User: What chemical problem does this site on YxiS, from Jeotgalibacillus, pose for a minibinder?

Target sequence: MNQKEIEAYIIQKYQEDEQLMVRIFVEWCHENNLDPEKLYQEAYPAQPPNTLLKQLNAEREPFDMTVDAGTLINVLQIFGNDDLAHIVSVYANK

Starting binder sequence: NAHALLEELRKFIAKIAEDMSFEEYLEVNDEIEARIEEVKELIKTGENKEELIKELKRLILIRLILRRFDLRKHAKQNPKLKEKVAEIERERRQ

Here is the predicted structure of the unmutated complex.
């Protein structure tokens, strides 16, 4: 692959993995009777709504990959979403 | 303690990924993708379904971690890639 092809490949995989992270978060929220957009706003009160989250929450498809809170927290931390991971930990301990 | 085990996995993958060439990374990623697809097919048979689902989740986490470190390595040496990722993240939050 040339350099431009490598960059496109890496960006594509980053976007796929970001979508997967958001789907895992959305599914965990619904399994726990929580609103994912509300939790996101609690974690990031100064930010506008996350458009990917809004889309994937509204267009939620059946998803057979369920995870516990600890796994979700780790996934969020991998993507640098430490404030959201903290909010998840708060609600998981209620 | 599941959290401690996930941290050790992340550290182990980081160590391996640091020494990988991009070609080695692609080979490892292809093997992980192939195993993920194989596990998905095996789950349909119903045998050992619980253990196979655990393996699938583990494989997906390994894939996420590996790709995240590969992205970091490329971004370190390619400012255009780093800025493109930051741009994607800003667009999510508008």
């Amino acid at each position: 692959m040339n350099q431009k092809e490598i960059e496109a490949y890496i960006i594509q995989k980053y976007q796929e993995d970001e979508q997967l992270m958001v789907r895992i978060f959305v599914e965990w929220c619904h399994e726990n009777n929580l609103d994912p957009e509300k939790l996101y706003q609690e974690a990031y009160p100064a930010q506008p709504p996350n458009t990917l989250l809004k889309q994937l929450n509204a267009e939620r498809e059946p998803f057979d990959m369920t995870v516990d809170a600890g796994t979700l927290i780790n996934v969020l931390q991998i993507f640098g979403n430490d404030d959201l991971a903290h909010i998840v930990s708060v609600y998981a301990n209620k | 303690n599941a959290h401690a085990l996930l941290e050790e996995l992340r550290k182990f993958i980081a160590k391996i990924a640091e020494d990988m060439s991009f070609e080695e990374y692609l080979e490892v990623n292809d093997e992980i993708e192939a195993r993920i697809e194989e596990v998905k097919e095996l789950i349909k048979t119903g045998e050992n379904k619980e253990e196979l689902i655990k393996e699938l989740k583990r494989l997906i986490l390994i894939r996420l971690i590996l790709r995240r470190f590969d992205l970091r390595k490329h971004a370190k040496q390619n400012p255009k890639l780093k800025e493109k990722v930051a741009e994607i993240e800003r667009e999510r939050r508008q």

Expert: The site is mostly helical, with hydrophobic side chains lying among charged and polar ones. A binder has to cover the greasy surfaces without stranding polar groups away from water. All structures and binding effects here are computed, not measured, and could be mistaken.

User: Binder L64, in helix 3, rests against target L20 and F79. Is the L64E variant worth synthesizing for tighter binding?

Expert: No, it is predicted to bind far worse than the starting design. The variant has no reliable placement on the target. A likely reason is the cost of burying a carboxylate among hydrophobic side chains.

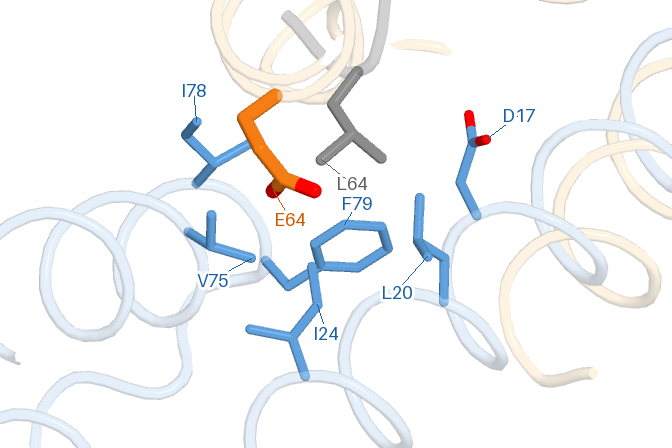
L64E overlaid on the earlier pose near target L20 and F79, with the old side chain gray, the new one orange and target residues blue. Dashes in these pictures mark polar contacts in a single prediction; some don't hold up in repeat predictions, and the text doesn't count them.

User: Binder R68, also in helix 3, lies against target I78 and hydrogen-bonds to its backbone. Give a verdict on R68E: tighter, looser or the same?

Expert: Much looser, by prediction. No dependable bound arrangement emerges. Arginine can donate a hydrogen bond to a backbone carbonyl, whereas glutamate's charge would probably repel it.

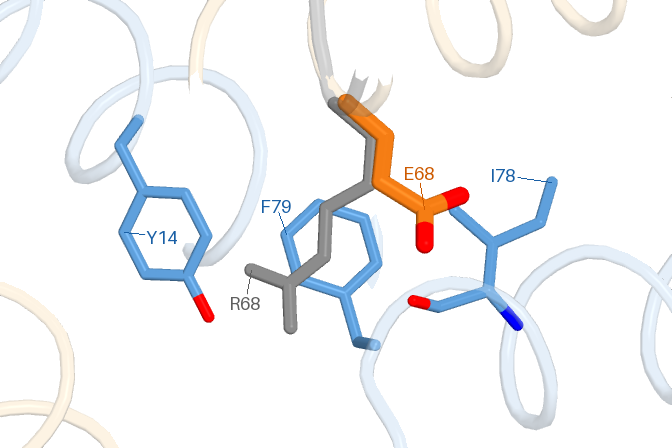
R68E with target Y14, I78 and F79.

User: Binder F22, in helix 2, contacts target M1, I6 and Y9. True or false: F22V binds less tightly than the best design so far.

Expert: True, as modelled. Valine only grazes target I6, and binder L26 loses contact with target Y9. The smaller side chain probably cannot span the patch that the ring covers.

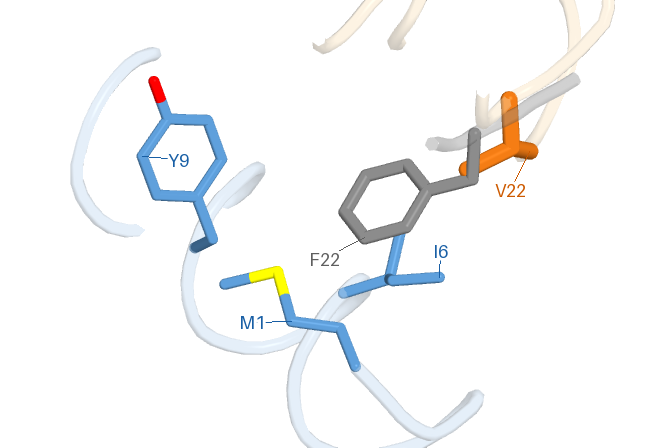
F22V with target M1, I6 and Y9.

User: Binder L5, in helix 1, has no steady contact with the target. Describe the consequence of L5Q.

Expert: Improvement, and a large predicted one, so this variant becomes the best design so far. Glutamine makes no steady contact either. Elsewhere, binder L6 gains target I78, binder L56 gains target M65, and binder E33 forms a salt bridge with target K13, while some contacts disappear, including binder R68's backbone hydrogen bond. The effect seems indirect, perhaps a change in how the helices settle.

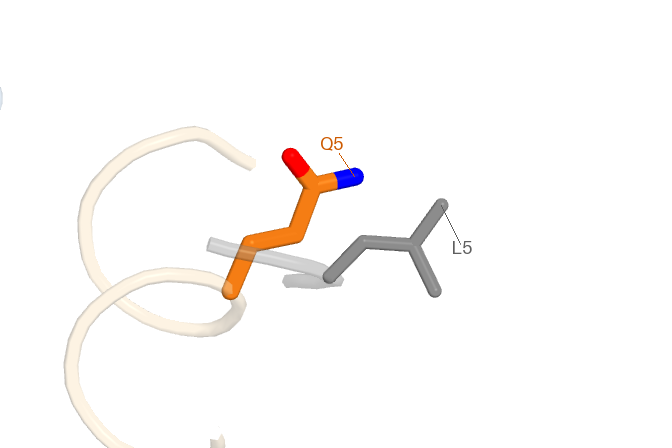
L5Q, with no target residue close enough to draw.

User: With L5Q in place, binder L64 contacts target D17, V75, I78 and F79. Does L64E now raise, lower or preserve binding?

Expert: It sharply lowers predicted binding. Again the placement is uncertain. Glutamate would face a largely hydrophobic patch and the like charge of target D17, both probably unfavorable.

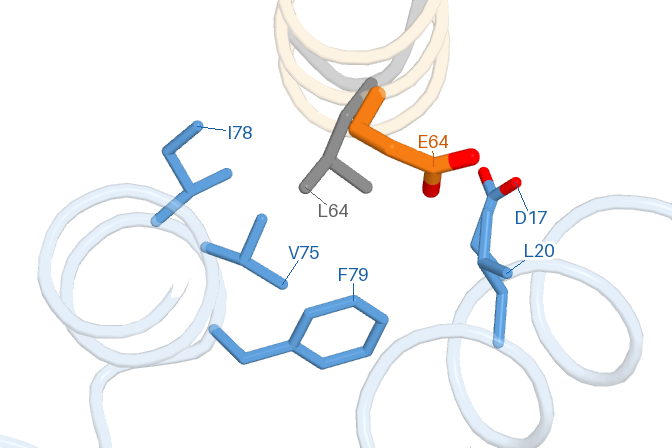
L64E overlaid on the earlier pose near target D17, V75, I78 and F79.

User: Is L64V, replacing that same leucine, worth making?

Expert: No, it is expected to bind far worse. Of leucine's partners, valine keeps only target F79, and the salt bridges from binder E33 and K57 disappear. Hydrophobicity alone seems insufficient, since valine lacks leucine's reach.

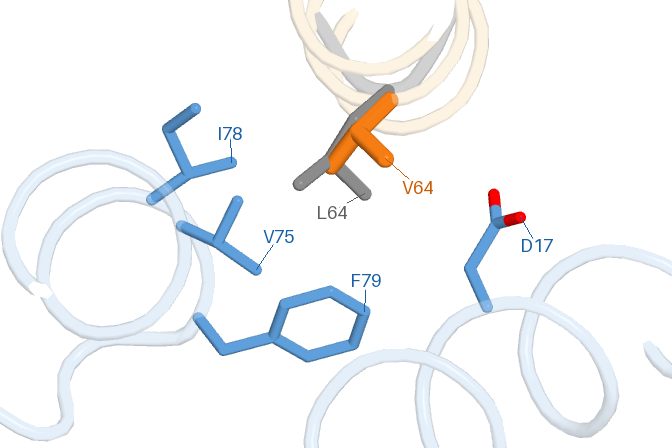
L64V with target D17, V75, I78 and F79.

User: Binder R10, in helix 1, just brushes target Q77 and I78. What is the verdict on R10K?

Expert: About the same in the prediction, so arginine stays. Lysine has no steady target contact. It keeps the positive charge, and there is apparently little interaction to lose.

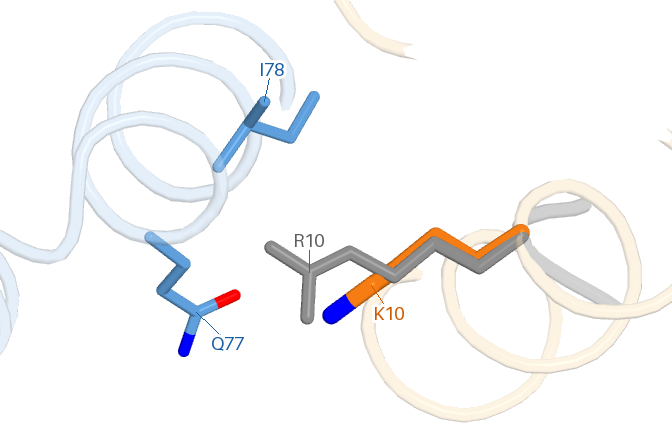
R10K with target Q77 and I78.

User: Binder R92, in helix 4, lies against target E18 and L52 and forms a salt bridge with E18. True or false: R92Q weakens binding.

Expert: True, according to the prediction. Glutamine still touches both residues, and its backbone hydrogen-bonds to target N50, but the salt bridge is gone. It may give up that attraction without burying enough surface in return.

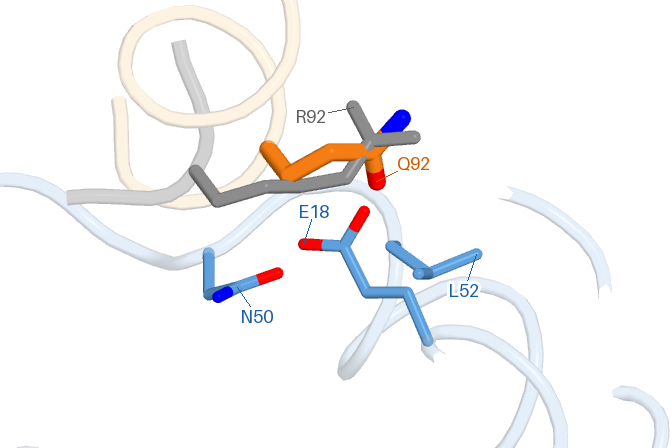
R92Q with target E18, N50 and L52.

User: Binder N78, in a loop, hydrogen-bonds to target E7. What follows from N78L?

Expert: Decline, as computed. Leucine only skims target Q3 and E7, and the contacts that appeared with L5Q are lost, though others form. Its side chain cannot hydrogen-bond, which probably makes it a poor partner for the exposed glutamate.

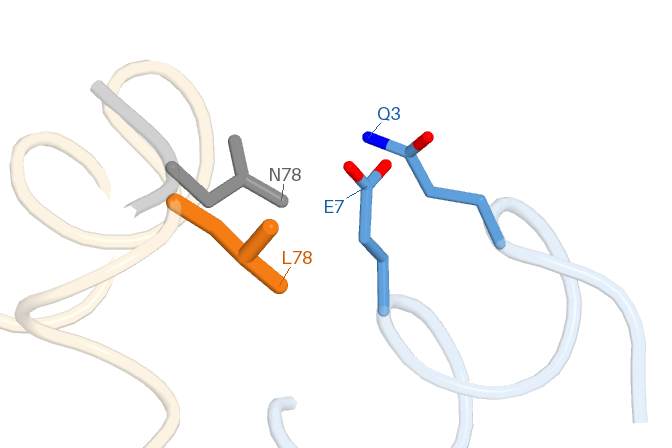
N78L with target Q3 and E7.

User: Binder I53, in helix 3, rests on target M65. Does I53Y raise, lower or preserve binding?

Expert: It roughly preserves predicted binding and is not carried forward. Tyrosine also rests on target M65, joined by binder I60. This loop methionine seems to accept either an aliphatic or an aromatic neighbor.

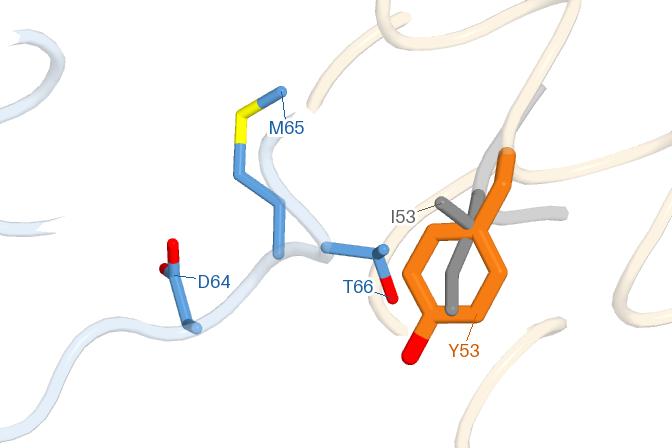
I53Y with target D64, M65 and T66.

User: Binder K57, in helix 3, touches target M65 and T71, hydrogen-bonds to the T66 backbone and forms a salt bridge with D68. Is K57Q worth synthesizing?

Expert: Probably not; modelled binding looks about unchanged, and lysine stays. Glutamine hydrogen-bonds to the backbone of target D68 and to T71, which it still lies against. These neutral interactions may offset the lost ion pair.

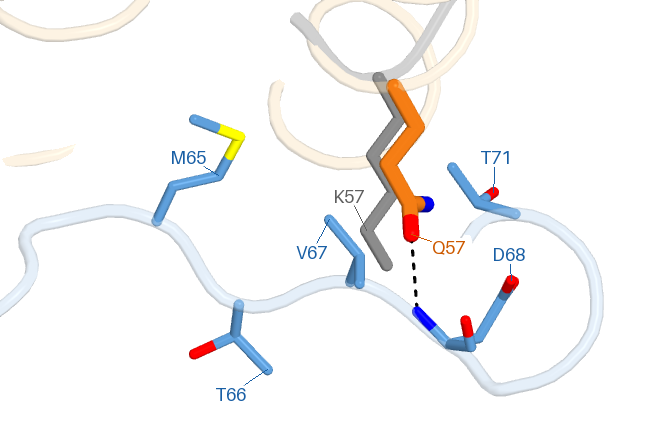
K57Q with target M65, T66, D68 and T71.

User: Binder L71, in helix 3, sits against target I10 and Y14. Is L71G tighter, looser or the same?

Expert: Far looser, the prediction says. Glycine hardly reaches target I10, and contacts shift elsewhere, with binder E33 losing its salt bridge. Removing the side chain probably leaves a hydrophobic gap, and glycine may also destabilize the helix.

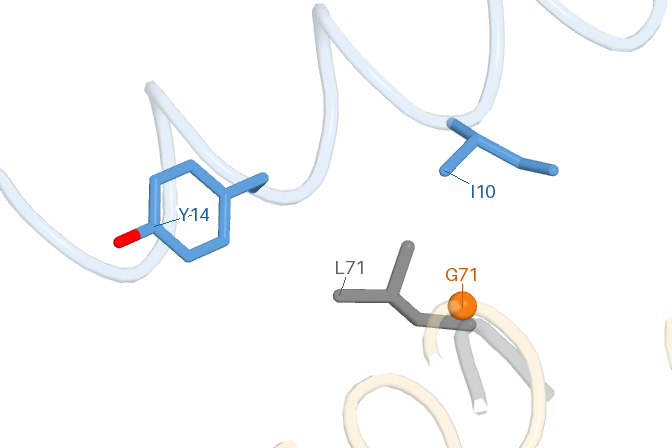
L71G with target I10 and Y14.

User: Binder L81, in helix 4, meets target I10 and I11. True or false: L81Y binds less tightly.

Expert: True, and by a wide predicted margin. The complex has no trustworthy arrangement, so new contacts cannot be assigned. Tyrosine's rigid ring and hydroxyl may not fit the space leucine occupies.

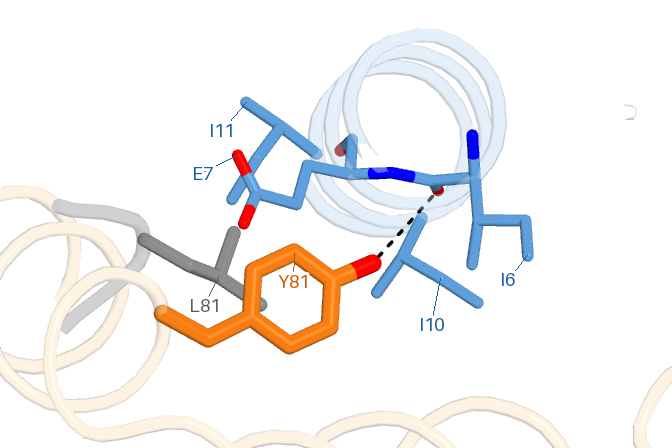
L81Y with target I6, E7, I10 and I11.

User: In the best design so far, binder R68 only lightly touches target Y14, I78 and F79. What is your word for R68A?

Expert: Decline, in the computed result. Alanine retains a faint contact with target I78, while the contacts that appeared with L5Q give way to others. Arginine's light touch does not explain the loss well. Given R68E too, its length or positive charge may help position the binder.

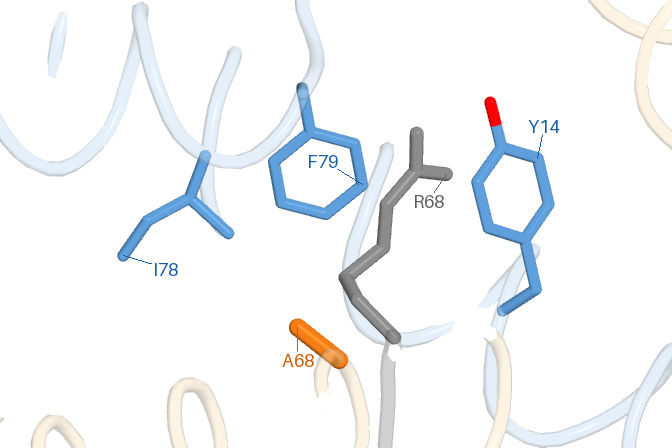
R68A with target Y14, I78 and F79.

User: Consider L64Y, where the binder's leucine contacts target D17, V75, I78 and F79. Which way does binding move?

Expert: Steeply down, by prediction. Tyrosine keeps those partners, adds target L20 and hydrogen-bonds to the backbone of D17 and M21. However, binder L61 loses target V75 and binder K57 loses target M65. The ring may crowd the site; with valine also unfavorable, a close size match seems to matter more than added contacts.

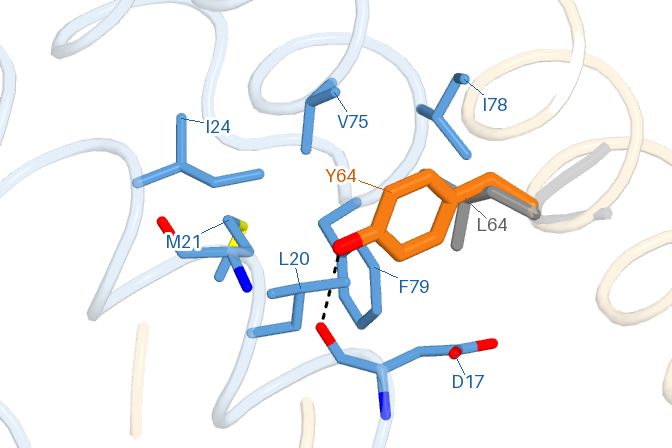
L64Y with target D17, L20, M21, V75, I78 and F79.

User: Binder R92 contacts target L52 and pairs with E18. Is R92K worth making?

Expert: No, it is predicted to bind worse. Lysine keeps the salt bridge with target E18 but loses L52. Charge alone therefore seems insufficient, and arginine's broader surface may contribute.

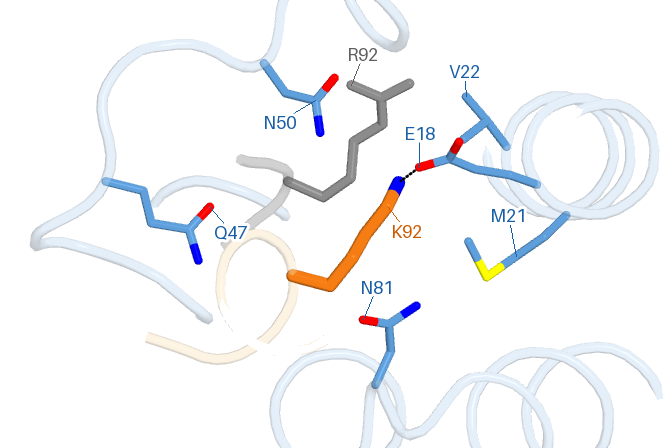
R92K, with the old binder overlaid on the new pose, near target E18, M21, V22 and N50.

User: And the verdict on R92F, replacing that arginine beside target E18 and L52?

Expert: Tighter, as modelled, making this the best design so far. Phenylalanine leaves those partners and nestles among target M21, V22, Y40, N81 and L84, while its backbone hydrogen-bonds to target Y40 and N50. Binder R68 also gains hydrogen bonds to target Y14 and the I78 backbone. Burying a ring in this mostly hydrophobic pocket probably outweighs the lost salt bridge.

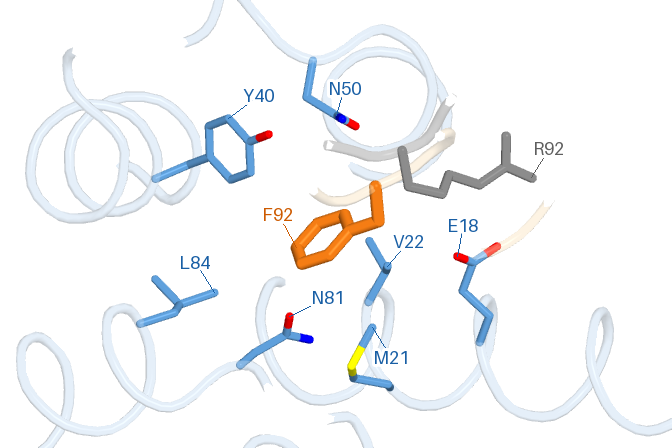
R92F with target E18, M21, V22, Y40, N81 and L84.

User: With L5Q and R92F present, binder L64 still contacts target D17, V75, I78 and F79. True or false: L64E weakens this design.

Expert: True; predicted binding falls a long way. Once more, no convincing placement emerges. The gain in helix 4 apparently cannot pay for a buried negative charge here.

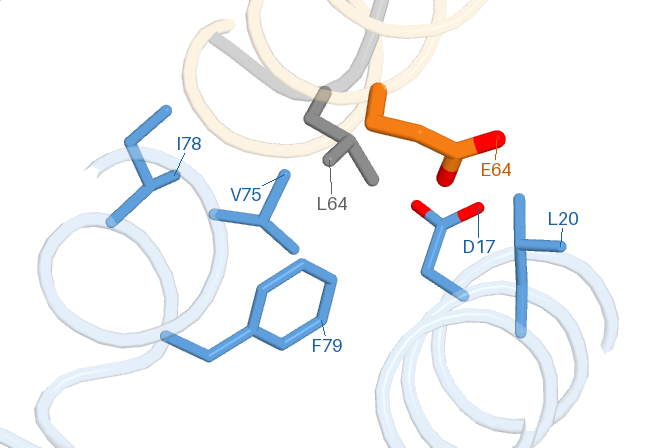
L64E with target D17, L20, V75, I78 and F79.

User: Binder F92 sits among target M21, V22, Y40, N81 and L84. Sum up F92M.

Expert: Decline, in the prediction. Methionine retains only target M21 and V22, and the backbone hydrogen bonds disappear. A slender, flexible chain probably fills the pocket less fully than a ring.

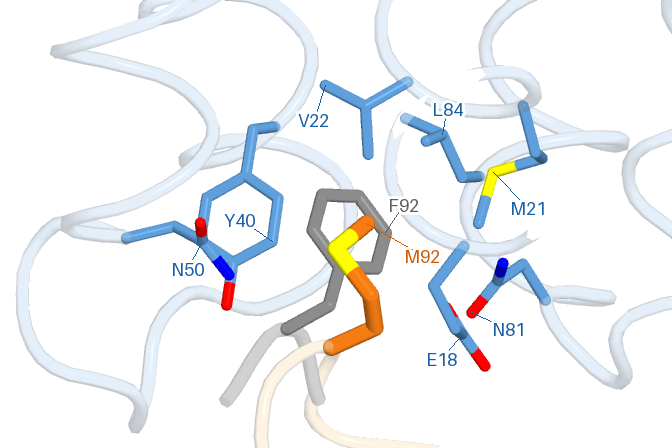
F92M with target M21, V22, Y40, N81 and L84.

User: Which design is best overall?

Expert: The one carrying L5Q and R92F. It is predicted to bind far better than the starting design, with a confidently modelled interface.

Final binder sequence: NAHAQLEELRKFIAKIAEDMSFEEYLEVNDEIEARIEEVKELIKTGENKEELIKELKRLILIRLILRRFDLRKHAKQNPKLKEKVAEIEREFRQ

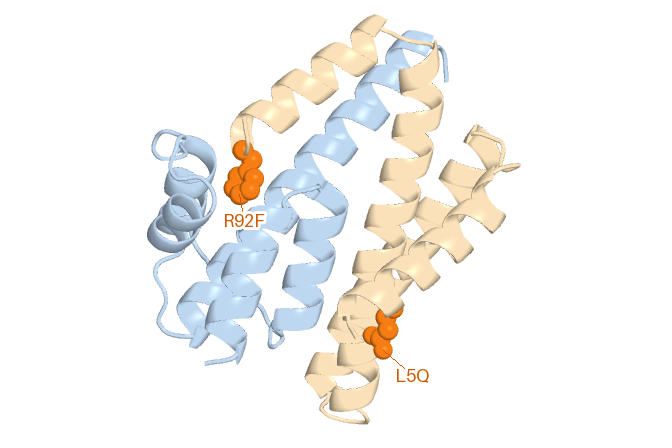
The whole final complex, with the target pale blue, the binder pale orange and side chains that differ from the start as orange spheres.

User: What does this target want from a binder?

Expert: The predictions favor well-fitted hydrophobic side chains: binder L64 against target V75, I78 and F79, binder L71 against target I10 and Y14, and binder L81 against target I10 and I11. They favor phenylalanine at binder position 22, by target I6, and at 92, in the pocket around target M21, V22 and Y40.

Among polar residues, they favor binder N78 facing target E7, binder R68 by the target I78 backbone, and glutamine at binder position 5, despite its lack of direct contact. Binder positions 10, 53 and 57 tolerate the alternatives tried.

The changes predicted to weaken binding, and so to avoid, include negative charge at binder positions 64 and 68, smaller side chains at 22, 64, 68 and 71, tyrosine at 64 or 81, and leucine at 78.